# Nanobody variants against a quinone reductase

Target, a quinone reductase from Pseudomonadota: MATVAYRLLGISGSLRSQSTNTAVLKALASRLGDRATMSLFSLNDIPLYNADLEAEALPASVAALKEAISQAAGLIICSPEYNYGTSGVLKNALDWASRPGFNSPLKNKPVLIMTSSPGVLGGVRAQSQLRETLSATLSRVVCSPQIVIPGVNQKIQDGHFVDETTIEFMLAAVDHLVAEIRMLASGPVS

Starting binder, a 124-residue nanobody (VHH): EVQLVESGGGVVQPGGSLRLSCAASGFTLSDAALFWYRQAAGIERELIASIRMDGRTDYVDSVKGRFTISRDNSENTMYLQMNSLRAEDTGLYYCTAYDLFDIIPNDYGKNGYWGQGTLVTVSS

The two are predicted to dock like this:
């Protein structure tokens, strides 16, 4: 009866204060209901990956990111598409979070990918790039229809993401993410 | 409205002890990754101790065995117990927290918060 909903971690691939990707994640977080809770982790303080920093003491921001990923039951990533791929800040954060190799907090982590763009394609190429990256990190990208958000700027009203059709698609995708999380928690592990 | 307030700094002789406190308001420390930094004059700020949500601690070699990081979630406060202090421990000590589970962080995109520092001087 008193079970706590799964904790999800949202990561926006854009640092700017008026980020549409952040607005998408905030709208989703506010609409989750009993599905899960979601917190957002900002990439603003994540330095460029440098193996020398890893060999010494990890930067506090990196240690915090890895802890947040480790404690989350699943991740939701919302990325812009820059130059036909994911953003540099997001790729950099994933490079940090993938350490140590084969034993990182990204290993076996359920992940839902969302992408957005101002154009008609909604970040389909960033989708492909992120899936390739997350296969290398041994993450569990959720099997669901891809969440691509075209024309994203027209879906923002007073800083809030307001497109109900997209929110419904995102919520359905979260149901798939939660189902993956439940299977991982309850089944035999192969 | 998030604040981290350090206290407990002061002047102490070599070999002495101090206990630093970092009291948090505006968020819950049990949902945070917590760190202590120090900064000596003319040197970059250095991470010296961390405590994870599961209680696991890490220290840089120069303070291992002398400093102990801890937290008291009921008091919403983190501590750094510093024993066997040396002259090279002199510096400004900062606490840092990264709130990992705030459902909707502020629009400045920050999860990391810093105190203003408390001065520790080790001199004879």
């Amino acid at each position: 009866m008193a079970t706590v909903a799964y904790r999800l971690l949202g990561i926006s691939g854009s640092l700017r204060s008026q980020s549409t990707n952040t607005a998408v994640l905030k709208a989703l977080a506010s609409r989750l209901g009993d599905r899960a809770t979601m917190s957002l982790f900002s990439l603003n303080d994540i330095p460029l990956y440098n193996a020398d920093l890893e060999a010494e003491a990890l930067p506090a921001s990196v240690a915090a990111l890895k802890e947040a990923i480790s404690q989350a039951a699943g991740l939701i990533i919302c990325s812009p598409e820059y130059n036909y791929g994911t953003s540099g800040v997001l790729k950099n954060a994933l490079d940090w979070a993938s350490r140590p190799g084969f034993n990182s907090p990204l290993k076996n982590k359920p992940v839902l990918i969302m992408t957005s763009s101002p154009g008609v394609l909604g970040g389909v190429r960033a989708q492909s790039q992120l899936r390739e990256t997350l296969s290398a990190t041994l993450s569990r990208v959720v099997c669901s229809p891809q969440i691509v958000i075209p024309g994203v700027n027209q879906k923002i009203q007073d800083g809030h993401f307001v497109d109900e059709t997209t929110i419904e698609f995102m919520l359905a995708a979260v149901d798939h993410l939660v189902a993956e999380i439940r299977m991982l928690a309850s089944g035999p592990v192969s | 409205e998030v604040q981290l307030v350090e206290s407990g700094g002061g002047v102490v002789q070599p070999g002495g002890s101090l206990r630093l406190s970092c009291a948090a308001s505006g968020f819950t420390l049990s949902d945070a990754a917590l760190f202590w930094y120090r900064q000596a004059a003319g040197i970059e700020r250095e991470l010296i101790a961390s405590i994870r949500m599961d209680g696991r601690t890490d220290y840089v070699d120069s303070v291992k065995g002398r400093f102990t990081i801890s937290r008291d979630n009921s008091e919403n406060t983190m501590y750094l117990q510093m024993n066997s202090l040396r002259a090279e421990d002199t510096g400004l000590y900062y606490c840092t927290a990264y709130d990992l589970f705030d459902i909707i962080p502020n629009d400045y995109g920050k999860n990391g918060y810093w105190g203003q520092g408390t001065l520790v001087t080790v001199s004879s």

The site centred on a target helix carrying Ala60, Ser61, Ala63, Ala64, Glu67, Ala68 and Gln71. Beside it lay the target's strand residues Arg7, Ser39, Leu40 and Phe41, and a loop holding Ser42 and Asp45. The starting nanobody met this surface with all three binding loops (CDR1, CDR2 and CDR3) and with framework residue Tyr37. Numbering is sequential along each chain and follows no antibody scheme.

All structures and outcomes here were computed, and none was measured. Each candidate was made from the parent sequence, meaning the best design up to that point, and its mutations were carried forward only if it ranked higher.

## 1. Leu100 to Ile

Binder Leu100, in CDR3, rested against target Ala64 and Glu67. Taken alone, the Leu100 to Ile variant was predicted to bind about as tightly as the parent sequence.

Isoleucine kept both contacts and reached target Phe41 and Ala68. Binder Phe101 and Asp102 also engaged target Ser39, while binder Pro105 left target Leu40. The two aliphatic side chains probably suited this surface similarly, and the extra contacts brought no advantage.

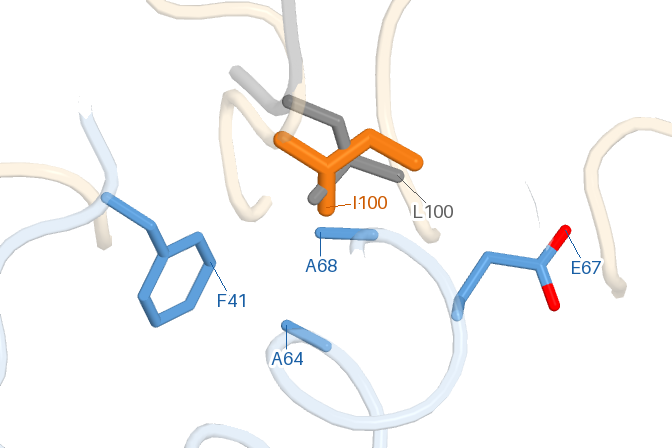
Leu100 to Ile, with the old side chain in gray, the new one in orange, and target Phe41, Ala64, Glu67 and Ala68 in blue. The close-ups each come from a single predicted structure, whose polar contacts are dashed; only those that persist from model to model count as bonds in the text.

## 2. Arg52 to His and Gly109 to Gln

Binder Arg52, in CDR2, lay against target Glu67, and Gly109, in CDR3, grazed target Ser42 and Asn44. Against the parent sequence, Arg52 to His with Gly109 to Gln likely tied on predicted binding.

His52 stayed against Glu67 and hydrogen-bonded to it, and the backbone of Gln109 bonded to Asn44. Such bonds may gain little when they merely replace bonds to water, although opposing effects of the two mutations could not be excluded.

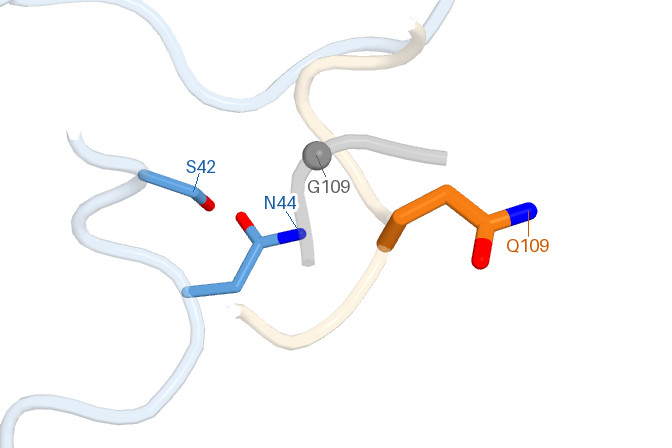
Gly109 to Gln, shown with target Ser42 and Asn44.

## 3. Tyr108 to Asn and Gly112 to Thr

In the binder's CDR3, Tyr108 had no consistent partner on the target, and Gly112 only brushed target Asp45. The binder with Tyr108 to Asn and Gly112 to Thr was predicted to underperform the parent sequence.

It could not be placed reliably on the target, so its contacts were unknown. Losing an aromatic ring or adding a branched side chain might have disturbed the shape of the loop, but neither mutation was tested separately.

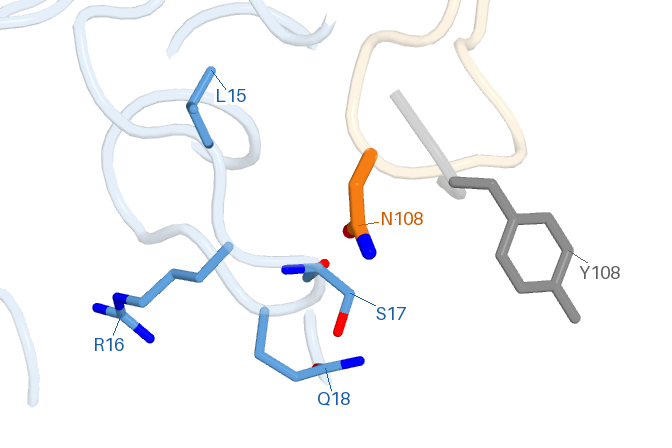
Tyr108 to Asn, with the variant laid onto the parent's pose and target Leu15, Arg16, Ser17 and Gln18 drawn.

## 4. Tyr98 to Phe and Ile103 to Leu

Binder Tyr98 covered target Ala60, Ser61 and Ala64, while Ile103, also in CDR3, skimmed target Met38, Ser39 and Leu40. Binding was computed for Tyr98 to Phe with Ile103 to Leu, and the pair weakened it.

No dependable bound structure emerged. The tyrosine hydroxyl may have helped to position its ring on the helix, or the branching of isoleucine may have supported the loop. This candidate could not distinguish the two.

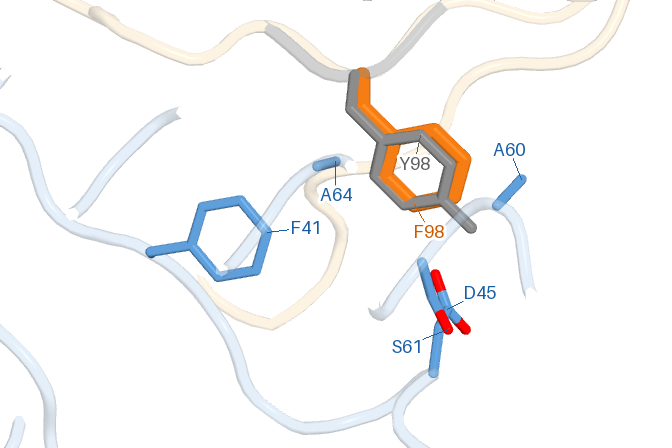
Tyr98 to Phe, shown with target Phe41, Asp45, Ala60, Ser61 and Ala64.

## 5. Pro105 to Glu

Binder Pro105, in CDR3, sat against target Leu40. On its own, Pro105 to Glu gave a variant expected to bind roughly as well as the parent sequence.

Glutamate gave up the Leu40 contact and came only marginally within reach of target Lys26, with no salt bridge. The proline's contact therefore seemed dispensable, but with no gain the starting design remained the parent.

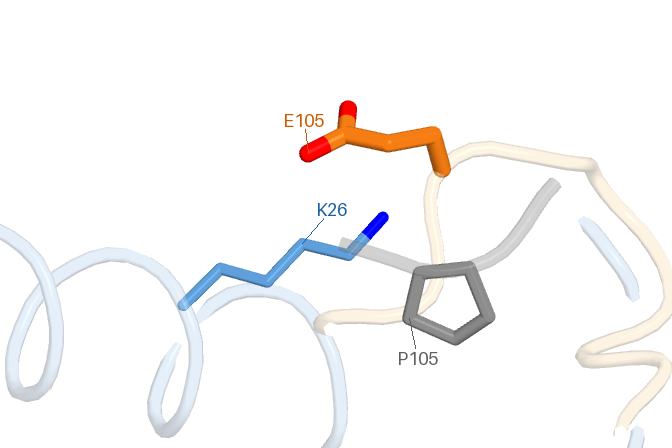
Pro105 to Glu near target Lys26, with the old binder laid onto the new pose.

## 6. Arg52 to Ser

Binder Arg52 leaned from CDR2 onto target Glu67. Against the parent sequence, Arg52 to Ser likely won on predicted binding, and this candidate became the new parent.

Serine hardly reached Glu67, and binder Asp54 now lay close to that same negative charge, which is normally unfavorable. The contacts did not explain the gain. One possibility was that a small residue relieved crowding against the helix, which would fit the earlier tie for the pair containing the bulkier histidine.

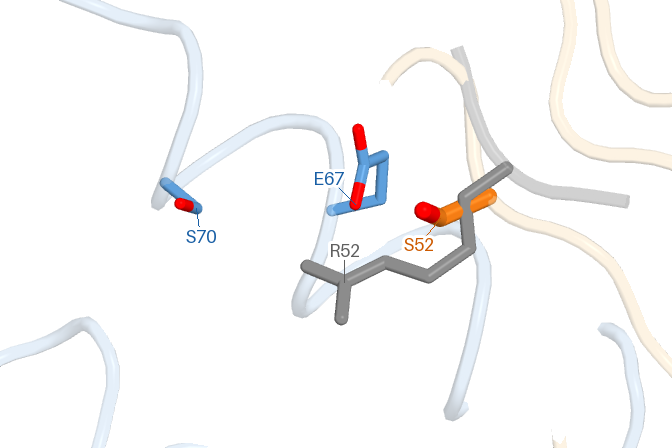
Arg52 to Ser, shown with target Glu67 and Ser70.

## 7. Phe101 to Gln

Binder Phe101, in CDR3, lay against target Arg7 and Gln71, and its backbone hydrogen-bonded to target Ser39. The binder with Phe101 to Gln fell short of the parent sequence in modelled binding.

Glutamine retained only the Arg7 contact. An aromatic ring offers a broad face to arginine and glutamine side chains, and a flexible amide probably could not span the two in the same way.

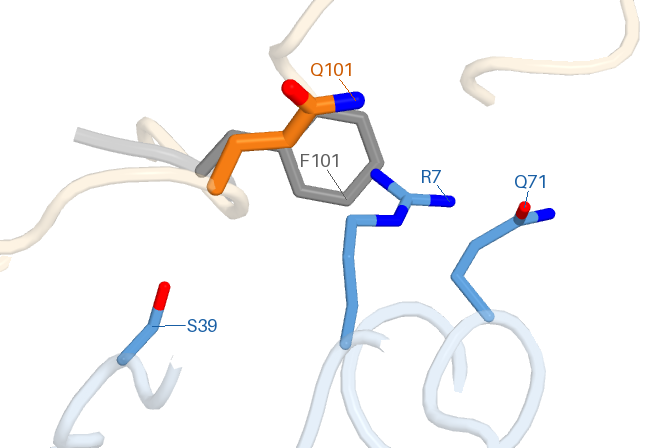
Phe101 to Gln, shown with target Arg7, Ser39 and Gln71.

## 8. Leu100 to Tyr and Phe101 to Leu

In the parent's CDR3, Leu100 touched target Ala64, Glu67 and Ala68, and Phe101 engaged target Arg7, Gln71 and Ser39. Binding was computed for Leu100 to Tyr with Phe101 to Leu, which together hurt it severely.

The complex was too uncertain to assign contacts. Tyrosine may have been too large for a space that accepted leucine and isoleucine, and leucine at 101 lacked the flat ring. Either or both could have caused the loss.

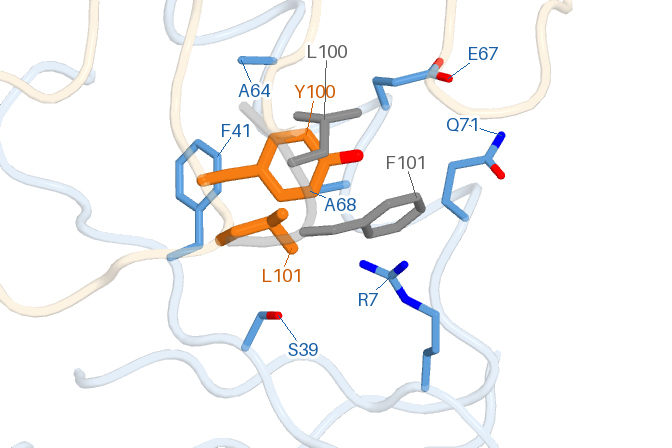
Leu100 to Tyr and Phe101 to Leu, shown with target Arg7, Ser39, Phe41, Ala64, Glu67, Ala68 and Gln71.

## 9. Asn111 to Ser

Binder Asn111, in CDR3, touched target Ser42 and hydrogen-bonded to its backbone. Taken alone, the Asn111 to Ser variant was predicted to hold the target about as tightly as the parent sequence.

Serine preserved the hydrogen bond, and both it and binder Tyr98 picked up contact with target Phe41. One small polar side chain apparently stood in for the other.

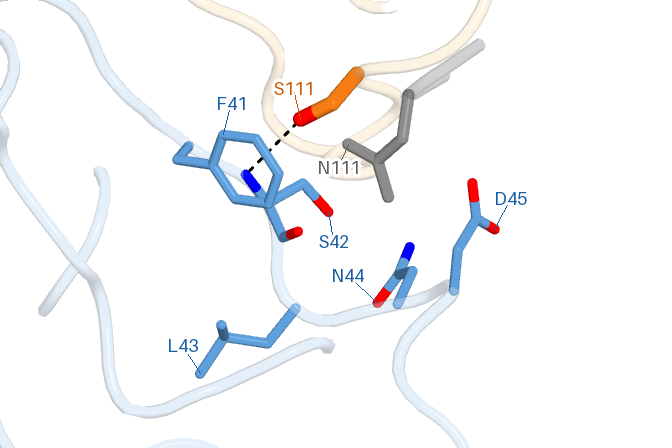
Asn111 to Ser, shown with the target stretch from Phe41 to Asp45.

## 10. Phe101 to Glu

The ring of binder Phe101 spanned target Arg7 and Gln71, with its backbone bonded to target Ser39. Against the parent sequence, Phe101 to Glu likely lost on predicted binding, and by a wide margin.

No trustworthy placement on the target was found. Although glutamate could in principle pair with Arg7, the opposite charge did not seem to compensate for the ring's packing and the cost of stripping water from a carboxylate.

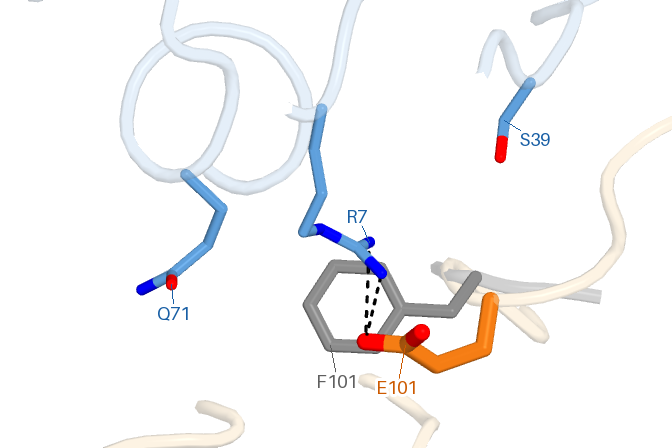
Phe101 to Glu, shown with target Arg7, Ser39 and Gln71.

## 11. Phe35 to His and Ile103 to His

Binder Phe35, in CDR1, covered target Ala60 and Ala63, while Ile103, in CDR3, made glancing contact with target Ser39 and Leu40. The binder with Phe35 to His and Ile103 to His was predicted to fall far behind the parent sequence.

Its bound position remained unresolved. A polar imidazole was plausibly a poor partner for alanine methyl groups, though the histidine at 103 may also have contributed.

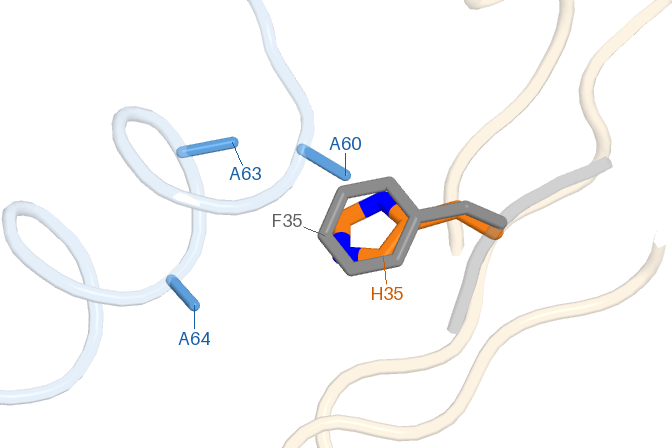
Phe35 to His, shown with target Ala60, Ala63 and Ala64.

## 12. Phe101 to Asp

Binder Phe101 linked CDR3 to target Arg7, Gln71 and Ser39. Binding was modelled for Phe101 to Asp, which greatly weakened it.

As with glutamate, no reliable contacts could be read. Both acids fared worse than neutral glutamine, which suggested that losing the ring was costly and that a negative charge added to the cost.

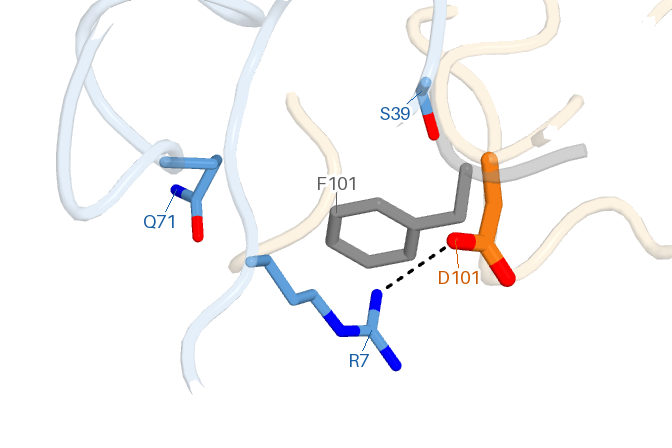
Phe101 to Asp, shown with target Arg7, Ser39 and Gln71.

## 13. Phe35 to Gly

Binder Phe35 presented its ring from CDR1 to target Ala60 and Ala63. By itself, Phe35 to Gly gave a variant expected to bind far less tightly than the parent sequence.

The prediction did not settle on a convincing complex. Removing the side chain probably left a gap over the alanines and may have loosened the nanobody's own structure. This single mutation pointed to Phe35 directly, as the histidine pair could not.

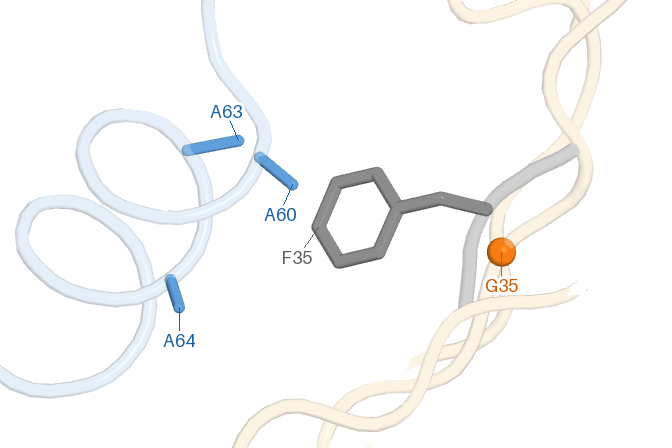
Phe35 to Gly, shown with target Ala60, Ala63 and Ala64.

## 14. Gly109 to Asp

Binder Gly109, in CDR3, lay just within reach of target Ser42 and Asn44. Against the parent sequence, Gly109 to Asp came out about level on predicted binding.

The backbone of Asp109 hydrogen-bonded to Asn44, as that of Gln109 had. Neither side chain found a partner, so the position appeared tolerant and peripheral.

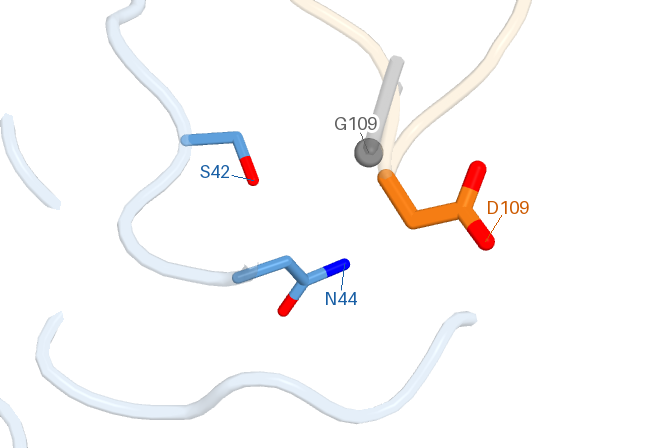
Gly109 to Asp, shown with target Ser42 and Asn44.

## 15. Gly112 to Pro

Binder Gly112, near the end of CDR3, had only faint contact with target Asp45. The binder with Gly112 to Pro was predicted to outbind the parent sequence, and Pro112 was carried forward with Ser52.

Proline itself still only grazed Asp45. Elsewhere, binder framework residue Leu47 met target Ala60 and binder Met53 settled against target Glu67, while binder Asn111 lost both its packing and its hydrogen bond with target Ser42. Proline restricts the backbone, so it may have favored a loop shape that seated the nanobody better on the helix. Threonine, tried here in an unsuccessful pair, would not impose the same constraint.

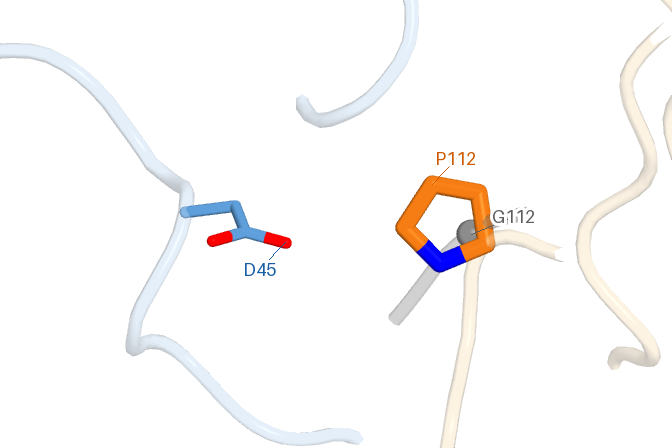
Gly112 to Pro, shown with target Asp45.

## 16. Asp102 to Pro and Gly109 to Asp

In the parent's CDR3, Asp102 brushed target Ser39 and Leu40, and Gly109 no longer had a persistent target contact. Binding was computed for Asp102 to Pro with Gly109 to Asp, which together improved it, and both were kept.

Pro102 only skimmed Ser39, and Asp109 found no steady partner. Binder Leu100 gained contact with target Phe41 and lost a backbone hydrogen bond to Ser39. Gly109 to Asp had tied on an earlier parent, which hinted that stiffening by Pro102 mattered. That proline was never tested alone, however, so the gain belonged to the pair.

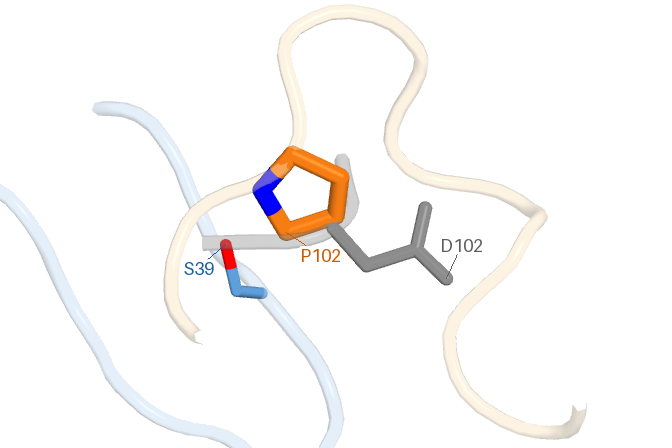
Asp102 to Pro, shown with target Ser39.

## The best design

The highest-ranked sequence: EVQLVESGGGVVQPGGSLRLSCAASGFTLSDAALFWYRQAAGIERELIASISMDGRTDYVDSVKGRFTISRDNSENTMYLQMNSLRAEDTGLYYCTAYDLFPIIPNDYDKNPYWGQGTLVTVSS

It carried Arg52 to Ser, Asp102 to Pro, Gly109 to Asp and Gly112 to Pro. Its predicted binding was far better than that of the starting design, and its interface was modelled with confidence. None of the mutated residues was a main contact, which suggested that they acted indirectly.

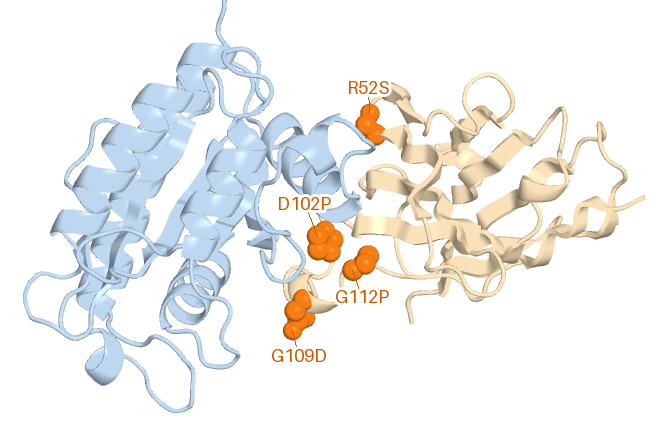
The final complex, with the target in pale blue, the binder in pale orange and the side chains that differ from the start as orange spheres.

## What the predictions favored

The predictions favored nonpolar cover over the target's alanine-rich helix. In the best design, binder Phe35 lay on Ala60 and Ala63, flanked by binder Leu47 on Ala60 and Ala33 on Ala64. Binder Tyr98 and Leu100 bridged that helix and target Phe41, and position 100 accepted either leucine or isoleucine. Binder Phe101 set an aromatic ring against target Arg7, Gln71 and Ala72, and binder Tyr108 set another against target Thr22, Leu40, Phe41 and Ser42.

Polar contacts bordered this core, though the residues making them were never varied. Binder Asp31 formed a salt bridge with target Arg7, and target Glu67 received a salt bridge from binder Arg56 and a hydrogen bond from the backbone of binder Met53.

The clearest things to avoid were removing the ring at binder position 35 and putting a polar or, especially, acidic residue at 101. Paired mutations also argued, less directly, against a bulkier residue at 100 and against altering Tyr98 or Tyr108. Extra hydrogen bonds at the rim brought no evident benefit. Predicted binding improved when the hydrophobic contacts were left intact, position 52 held a small side chain, and CDR3 carried prolines at positions that scarcely met the target.